# Mutating a nanobody against a bacterial DUF3892 protein

The target is a bacterial protein containing a DUF3892 domain, and the sequence used here may represent only one domain of it.

Target sequence: MAKIQKISLPNGETVEAEDIEITQTSEHWNQYLLEDGSLIKVKLVASKIVRVLDRYDHAGNPIYLVNSSNVIAVDSPDHLKRK

Starting nanobody (VHH): QVQLVESGGGLVQAGDSLRLSCAASGRTSSIEAMAWFRQAPGKEREFVAAIKWRDGITYYADSVRGRFTISKDNAKNTVNLRMNSLKSEDTAIYYCAASLSDDWWVNIDDDEWDYWGQGTQVTVSS

Modelled complex:
């Protein structure tokens, strides 16, 4: 069941878009080892995807707008942790 | 939760300028965007302008672009609307709205906004 939304974009353009439910995800942690020995894990999580109505790229695919955020986890050596 | 109070409305003549203010109180840390909407007599409430709280990016309806400027004051949890070159068609009740949505775009449908003020009247005489 799709809800049509009117969306204003930073470039000043107004478009109509349909909220498309995410039915399945596959999310992975990217890991970054820092010079101080801490391990930083970052995972990108998409929270909302909308399809812009009647808009297509040059290959004929619909245009989508994706809202996402990063989830961060930190694992530090004991000598860096607060006592 | 969040309370919004508009101020600054009044009666002005065409060509005049006016500044509206909206003060947010309560659990304001959850606000992601603030906006102005307006409703003229006999018409549906329409989007005027919005500002994203974190990055300050601004959005305008075509009818006001270039004449109105939205801005924010983080220290006072306020958003302002400076309205220049006012026309009779700008006559309306102006409503402040706030959204908790972290989308990077702005929804201009009024049913997508979480909190609303009571409105302030702006009347532009010819």
């Amino acid at each position: 069941m799709a809800k049509i939304q009117k969306i204003s974009l930073p470039n000043g353009e107004t478009v109509e878009a349909e909220d498309i439910e995410i039915t399945q995800t596959s999310e992975h942690w990217n890991q970054y080892l820092l010079e101080d020995g801490s391990l930083i894990k970052v995972k990108l999580v998409a929270s909302k995807i909308v399809r812009v109505l009647d808009r297509y790229d040059h290959a004929g695919n619909p245009i989508y707008l994706v809202n996402s955020s990063n989830v961060i986890a930190v694992d530090s050596p004991d000598h860096l942790k607060r006592k | 939760q969040v309370q919004l109070v508009e101020s600054g409305g009044g009666l002005v003549q065409a060509g005049d300028s006016l500044r509206l203010s909206c003060a947010a109180s309560g659990r304001t840390s959850s606000i992601e965007a603030m906006a102005w909407f307006r409703q003229a007599p006999g018409k549906e409430r329409e989007f005027v302008a919005a500002i994203k709280w974190r990055d300050g990016i601004t959005y305008y309806a075509d009818s006001v672009r270039g004449r109105f400027t939205i801005s924010k004051d983080n220290a006072k949890n306020t958003v302002n609307l400076r309205m220049n070159s006012l026309k009779s068609e700008d006559t309306a009740i102006y409503y402040c709205a706030a959204s908790l949505s972290d989308d990077w775009w702005v929804n201009i449908d009024d049913d997508e906004w979480d909190y609303w003020g009571q409105g302030t009247q702006v009347t532009v005489s010819s």

The site consists mainly of target strand residues I4 to L9, K48, V50 and L65 to N67, bordered by K3, P10, G12 and T14. The nanobody's CDR3 pairs backbone to backbone with K6 and S8 and lays W104 and W105 against a largely nonpolar patch. CDR2 contributes Y59, and framework R65 hydrogen-bonds to the backbone of target G12. Numbering is sequential along each chain and follows no antibody scheme.

All structures and binding outcomes here are computed, not measured. Each step mutates the working design, the best nanobody up to that point, and is compared with it.

## Step 1: D103E/V106I/E112S

In CDR3, D103 forms a salt bridge with target K48 and hydrogen-bonds to N67, V106 pairs with the backbone of S8, and E112 forms a salt bridge with K3. The combination is expected to enhance affinity and becomes the working design.

The longer E103 keeps the salt bridge and lies against K48 and N67, without the hydrogen bond. I106 retains the backbone pairing and adds side-chain contact with S8. S112 has no stable contact, but neighboring D111 now pairs with K3. Closer packing may account for the gain, though no mutation is isolated.

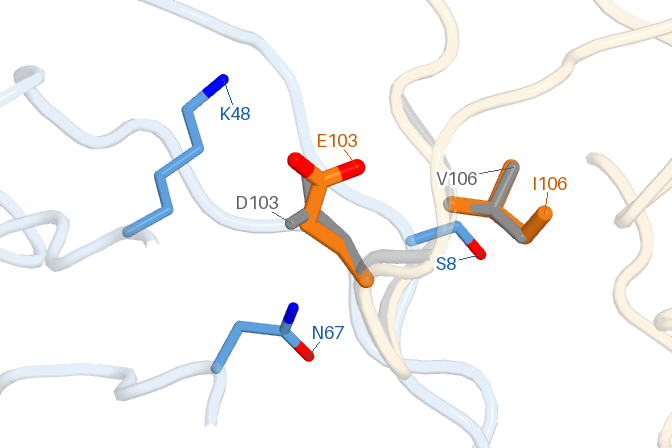
D103E and V106I beside target S8, K48 and N67, with old side chains in gray, new ones in orange and target residues in blue. Only one of the repeated predictions is pictured each time, with dashes for its possible hydrogen bonds; only those that persist from model to model count as bonds in the text.

## Step 2: D111Y

CDR3 residue D111 supplies the salt bridge to target K3. Tyrosine here is expected to reduce affinity sharply, so D111 stays.

The variant cannot be placed reliably on the target. A bulky neutral ring cannot replace the charge pairing and may also disturb the loop's shape.

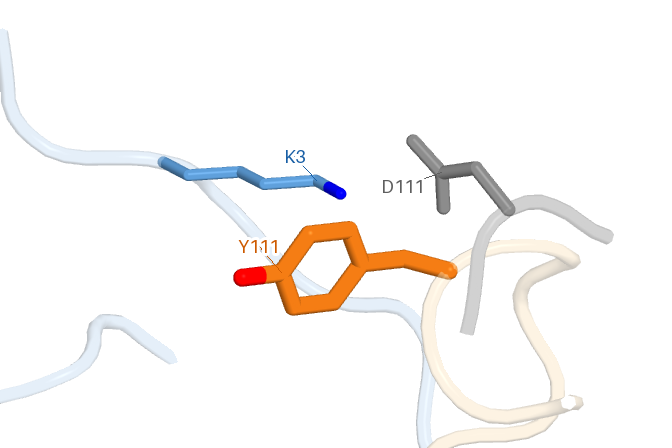
D111Y near target K3, with the variant superimposed on the earlier design's pose.

## Step 3: Y59D/D102N

The ring of CDR2 residue Y59 rests on target S8, L9 and P10, while D102 in CDR3 hydrogen-bonds to N67. A large reduction in affinity is expected, and both mutations are dropped.

No dependable binding arrangement emerges. A short, charged aspartate seems a poor cover for leucine and proline, although the loss of charge at 102 could also contribute.

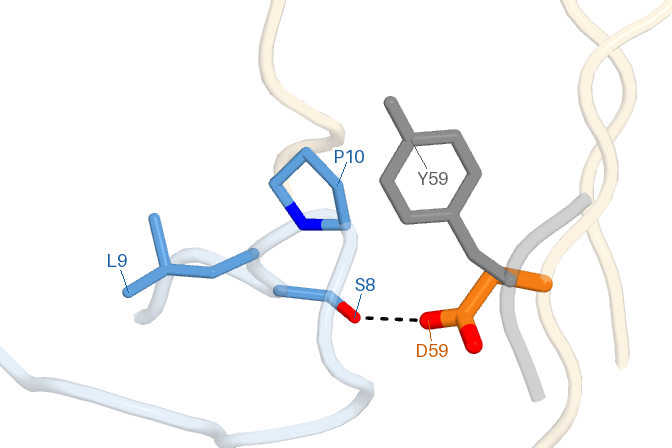
Y59D beside target S8, L9 and P10.

## Step 4: W53R/D55S

Neither W53 nor D55, both in CDR2, touches the target consistently. The pair is expected to enhance affinity and joins the working design.

R53 and S55 also lack stable contacts, so the interface does not explain the gain. A change in CDR2 conformation or the more positive net charge is a possible cause.

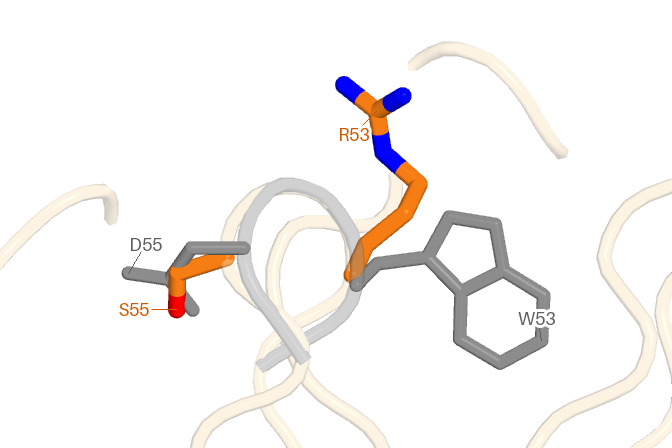
W53R and D55S, with no target residue close enough to be drawn.

## Step 5: Y59H/N107V/D111I

Y59 covers target S8 to P10, CDR3 residue N107 hydrogen-bonds to Q5, and D111 pairs with K3. This variant is expected to reduce affinity and is set aside.

H59 gains a hydrogen bond to S8 and still touches L9, but no longer reaches P10. V107 lies against Q5, I111 makes no lasting contact, and the nanobody's R65 loses its bond to target G12. Poorer coverage of P10 and the missing salt bridge are both plausible costs.

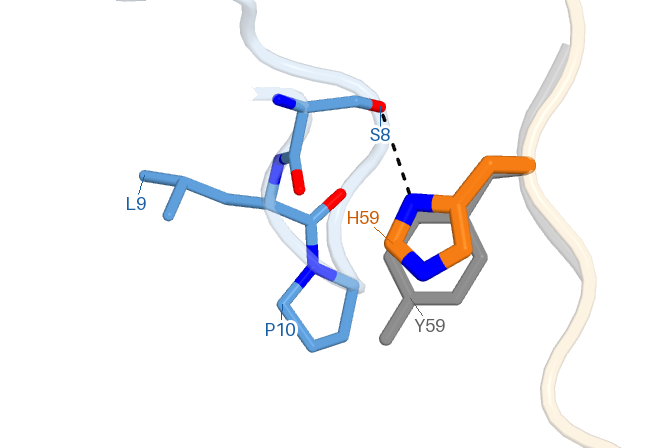
Y59H beside target S8, L9 and P10.

## Step 6: I108F/D111S

I108 in CDR3 meets target K6 through both backbone pairing and packing, and D111 pairs with K3. Affinity is expected to fall steeply, and the working design is retained.

F108 keeps those K6 contacts and extends to S8 and T14, while N107 gains contact with I7. However, S111 only grazes K3, and the nanobody's D109 loses its hydrogen bond to the K6 backbone. The larger ring may shift the loop, but its effect cannot be separated from the removal of D111.

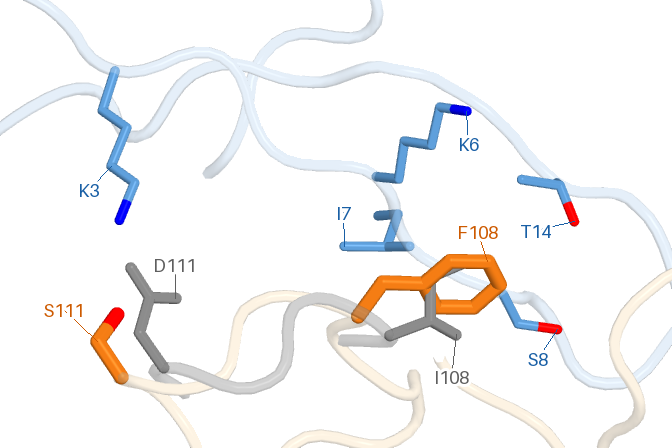
I108F and D111S with target K3, K6, I7, S8 and T14.

## Step 7: Y59F

Y59 lies across target S8, L9 and P10, and this mutation removes only its hydroxyl. The change is expected to enhance affinity, so it is carried forward.

F59 touches the same residues. The hydroxyl had no hydrogen-bond partner on the target, and a fully nonpolar ring probably suits L9 and P10 better. That reading also fits the losses in the variants carrying aspartate or histidine here.

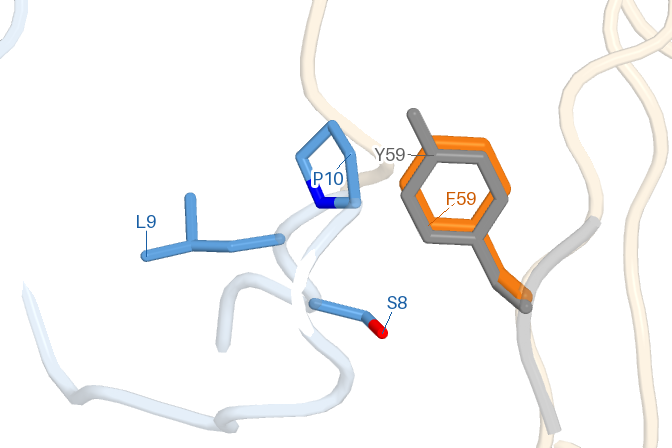
Y59F beside target S8, L9 and P10.

## Step 8: R54S/L100N/N107V

R54 in CDR2 and L100 in CDR3 have no persistent target contacts, whereas N107 hydrogen-bonds to Q5. Affinity is expected to stay about the same, and the mutations are not adopted.

S54 and N100 remain unengaged, V107 rests against Q5, and the nanobody's I57 comes into contact with P10. Packing may compensate for the lost hydrogen bond. This tolerance makes N107V a less likely cause of the loss in step 5.

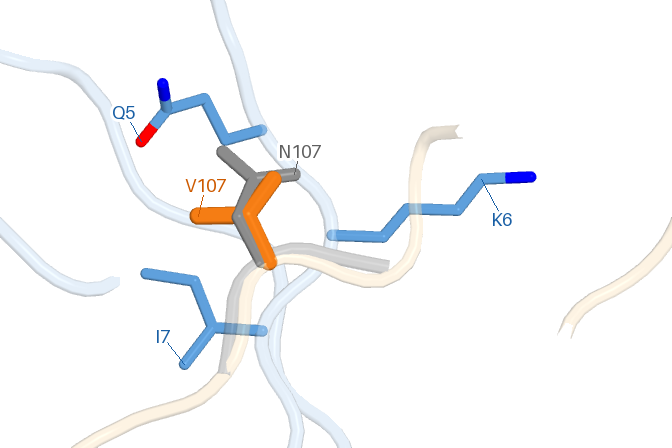
N107V beside target Q5, K6 and I7.

## Step 9: S99D/L100N/N107V

S99 and L100 in CDR3 do not engage the target steadily, and N107 bonds to Q5. No appreciable change in affinity is expected, so the working design stands.

D99 and N100 find no partners, V107 again touches Q5, and I57 meets P10. The D102 hydrogen bond to N67 and the D111 salt bridge to K3 both disappear. These bonds therefore seem dispensable in this setting, and the damage from D111Y may involve more than a lost salt bridge.

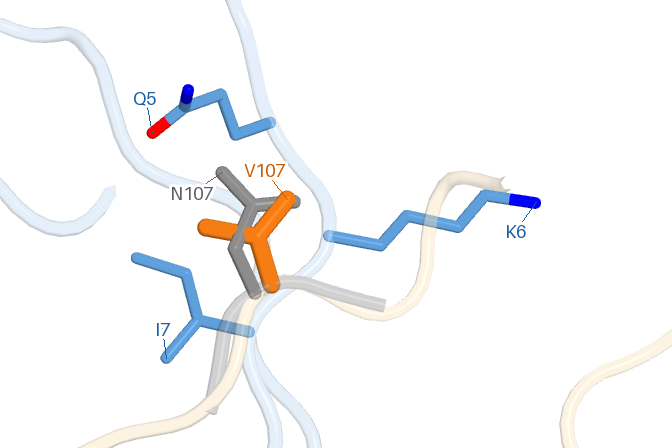
N107V with target Q5, K6 and I7.

## Step 10: I106V/I108F/D109Q

I106 and I108 pair with the backbone of target S8 and K6, respectively, and D109 also hydrogen-bonds to the K6 backbone. Together the mutations are expected to reduce affinity greatly, and none is kept.

Backbone pairing at 106 and 108 survives, F108 spreads over K6, I7, S8 and T14, and I57 touches P10. Q109 contacts Q5 in place of bonding to K6. As in step 6, F108 coincides with loss of that bond, suggesting that broader packing does not make up for it.

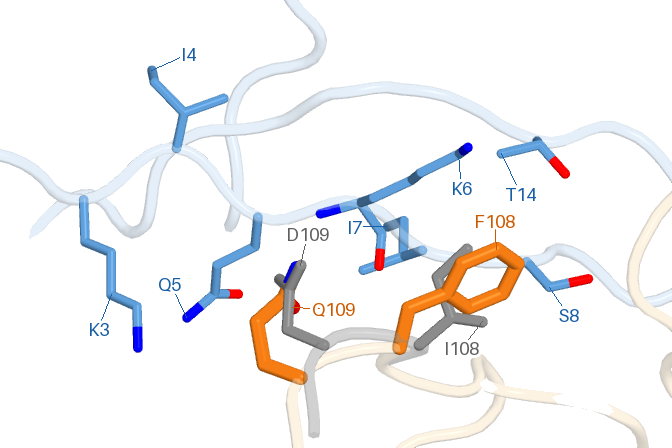
I108F and D109Q with target K3 to S8 and T14.

## Step 11: W104M/I108L

CDR3 residue W104 sits against target L9, P10, L65 and N67, and hydrogen-bonds to the V66 backbone and, through its own backbone, to N67. I108 pairs with and leans on K6. The expected result is a steep reduction in affinity, and the variant is discarded.

M104 only brushes P10, V66 and N67. L108 keeps K6 and adds I7, S8 and T14, but W105 loses contact with V66, R65 releases G12, and D102 now bonds to N67 through its backbone. Methionine has neither the broad face nor the NH donor of the indole ring, which probably explains much of the loss.

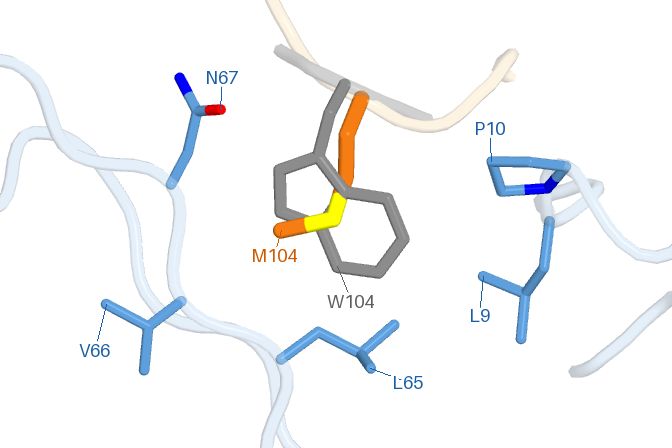
W104M with target L9, P10, L65, V66 and N67.

## Step 12: F59Y/N107D/I108V

F59 covers target S8 to P10, N107 bonds to Q5, and I108 engages K6. These mutations are expected to reduce affinity and are not retained.

Y59 and V108 keep their predecessors' contacts, while D107 touches Q5 without a hydrogen bond. Restoring the hydroxyl reverses step 7 and likely contributes, although the charge at 107 and the smaller side chain at 108 may also matter.

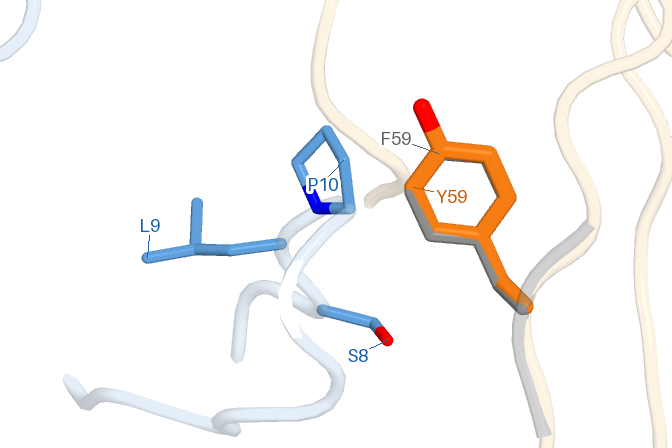
F59Y beside target S8, L9 and P10.

## Step 13: S99D

S99 in CDR3 has no stable target partner. Aspartate here is expected to leave affinity essentially unchanged, so serine stays.

D99 likewise makes no lasting contact, which probably explains the tolerance. The nanobody's I57 again meets P10, without evident benefit.

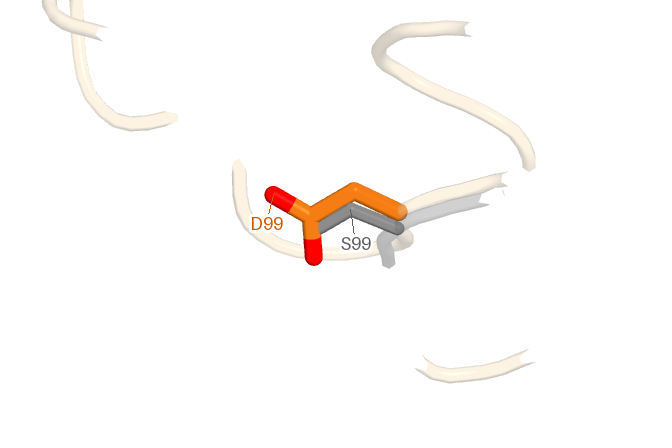
S99D, with no target residue near enough to be drawn.

## Step 14: R54S/N107V

R54 makes no steady contact from CDR2, and N107 hydrogen-bonds to target Q5. Expected affinity is about level with that of the working design, which is kept.

S54 stays unengaged and V107 lies against Q5. Together with steps 8 and 9, this suggests that position 107 accepts a small nonpolar side chain as readily as an amide.

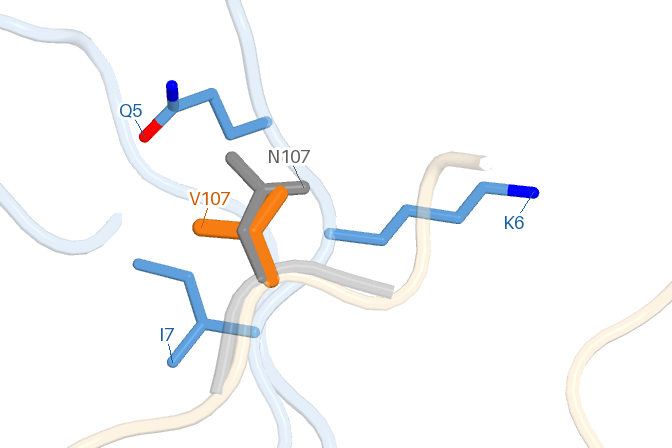
N107V next to target Q5, K6 and I7.

## Step 15: I106M/N107F/I108Y

These consecutive CDR3 residues run along the target strand, bonding to S8, Q5 and K6, respectively. Their replacement is expected to reduce affinity severely and is not carried forward.

The complex has no reliably predicted arrangement. Adjacent aromatic rings and a flexible methionine may crowd the strand pairing or weaken the loop's extended shape, but individual effects are unresolved.

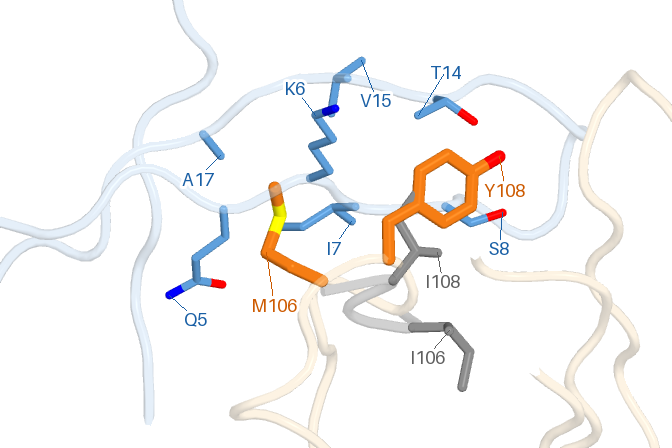
I108Y and I106M with target Q5 to S8, T14, V15 and A17, with the variant superimposed on the earlier design's pose.

## Step 16: W104I/N107W

W104 spans target L9, P10, L65 and N67 and bonds to the V66 backbone, while N107 bonds to Q5. A large reduction in affinity is expected, so the working design is unchanged.

I104 retains only its backbone hydrogen bond to N67. W107 reaches Q5, I7 and K48, and I108 gains I7 and S8, yet W105 again loses V66 and D102 again switches to a backbone bond with N67. The parallel with step 11 points to removal of W104 as the likely main cost.

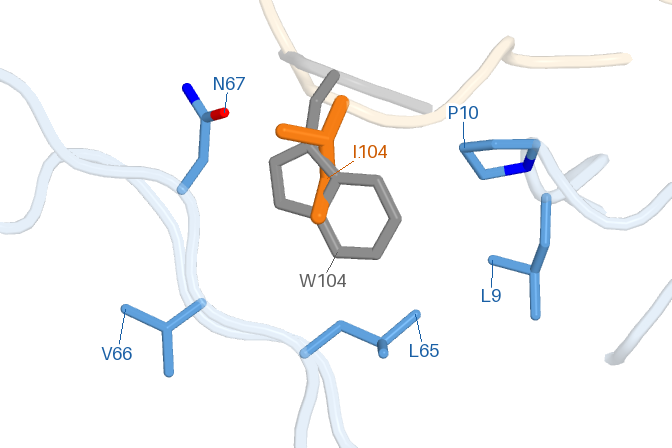
W104I with target L9, P10, L65, V66 and N67.

## The resulting design

The best design comes from step 7 and carries W53R/D55S/Y59F/D103E/V106I/E112S. It is expected to have much higher affinity than the starting nanobody, and its interface is predicted with moderate confidence.

Final sequence: QVQLVESGGGLVQAGDSLRLSCAASGRTSSIEAMAWFRQAPGKEREFVAAIKRRSGITFYADSVRGRFTISKDNAKNTVNLRMNSLKSEDTAIYYCAASLSDEWWINIDDDSWDYWGQGTQVTVSS

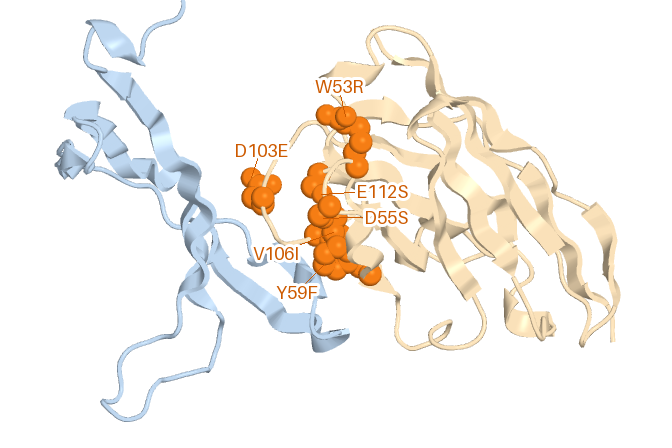
The whole final complex, with the target in pale blue, the nanobody in pale orange and side chains that differ from the start as orange spheres.

## What this target wants from a binder

The predictions favor a CDR3 that pairs with the target backbone at K6 and S8 and covers the adjoining nonpolar patch with tryptophans. W104 offers a broad ring and a hydrogen-bond donor, and both variants replacing it with an aliphatic residue fare far worse. W105 contacts I7, K48, V50 and L65 to N67, though its replacement is untested. At 59, phenylalanine is the preferred cover for S8 to P10.

Along the strand, the favored design has isoleucine at 106 and 108, with asparagine or valine about equally suitable at 107. Around this core, it places E103 against K48, D102 against N67, D109 against the K6 backbone and D111 against K3. R53 and S55 are favored as a pair, for reasons the contacts do not reveal.

The predictions argue against polar or charged residues at 59, bulky rings at 107 and 108, and replacement of W104 or D111. Every change at 108 accompanies a loss, although none is tested alone. Extra contacts along the strand bring no predicted benefit when the tryptophan packing or the bond from D109 is given up.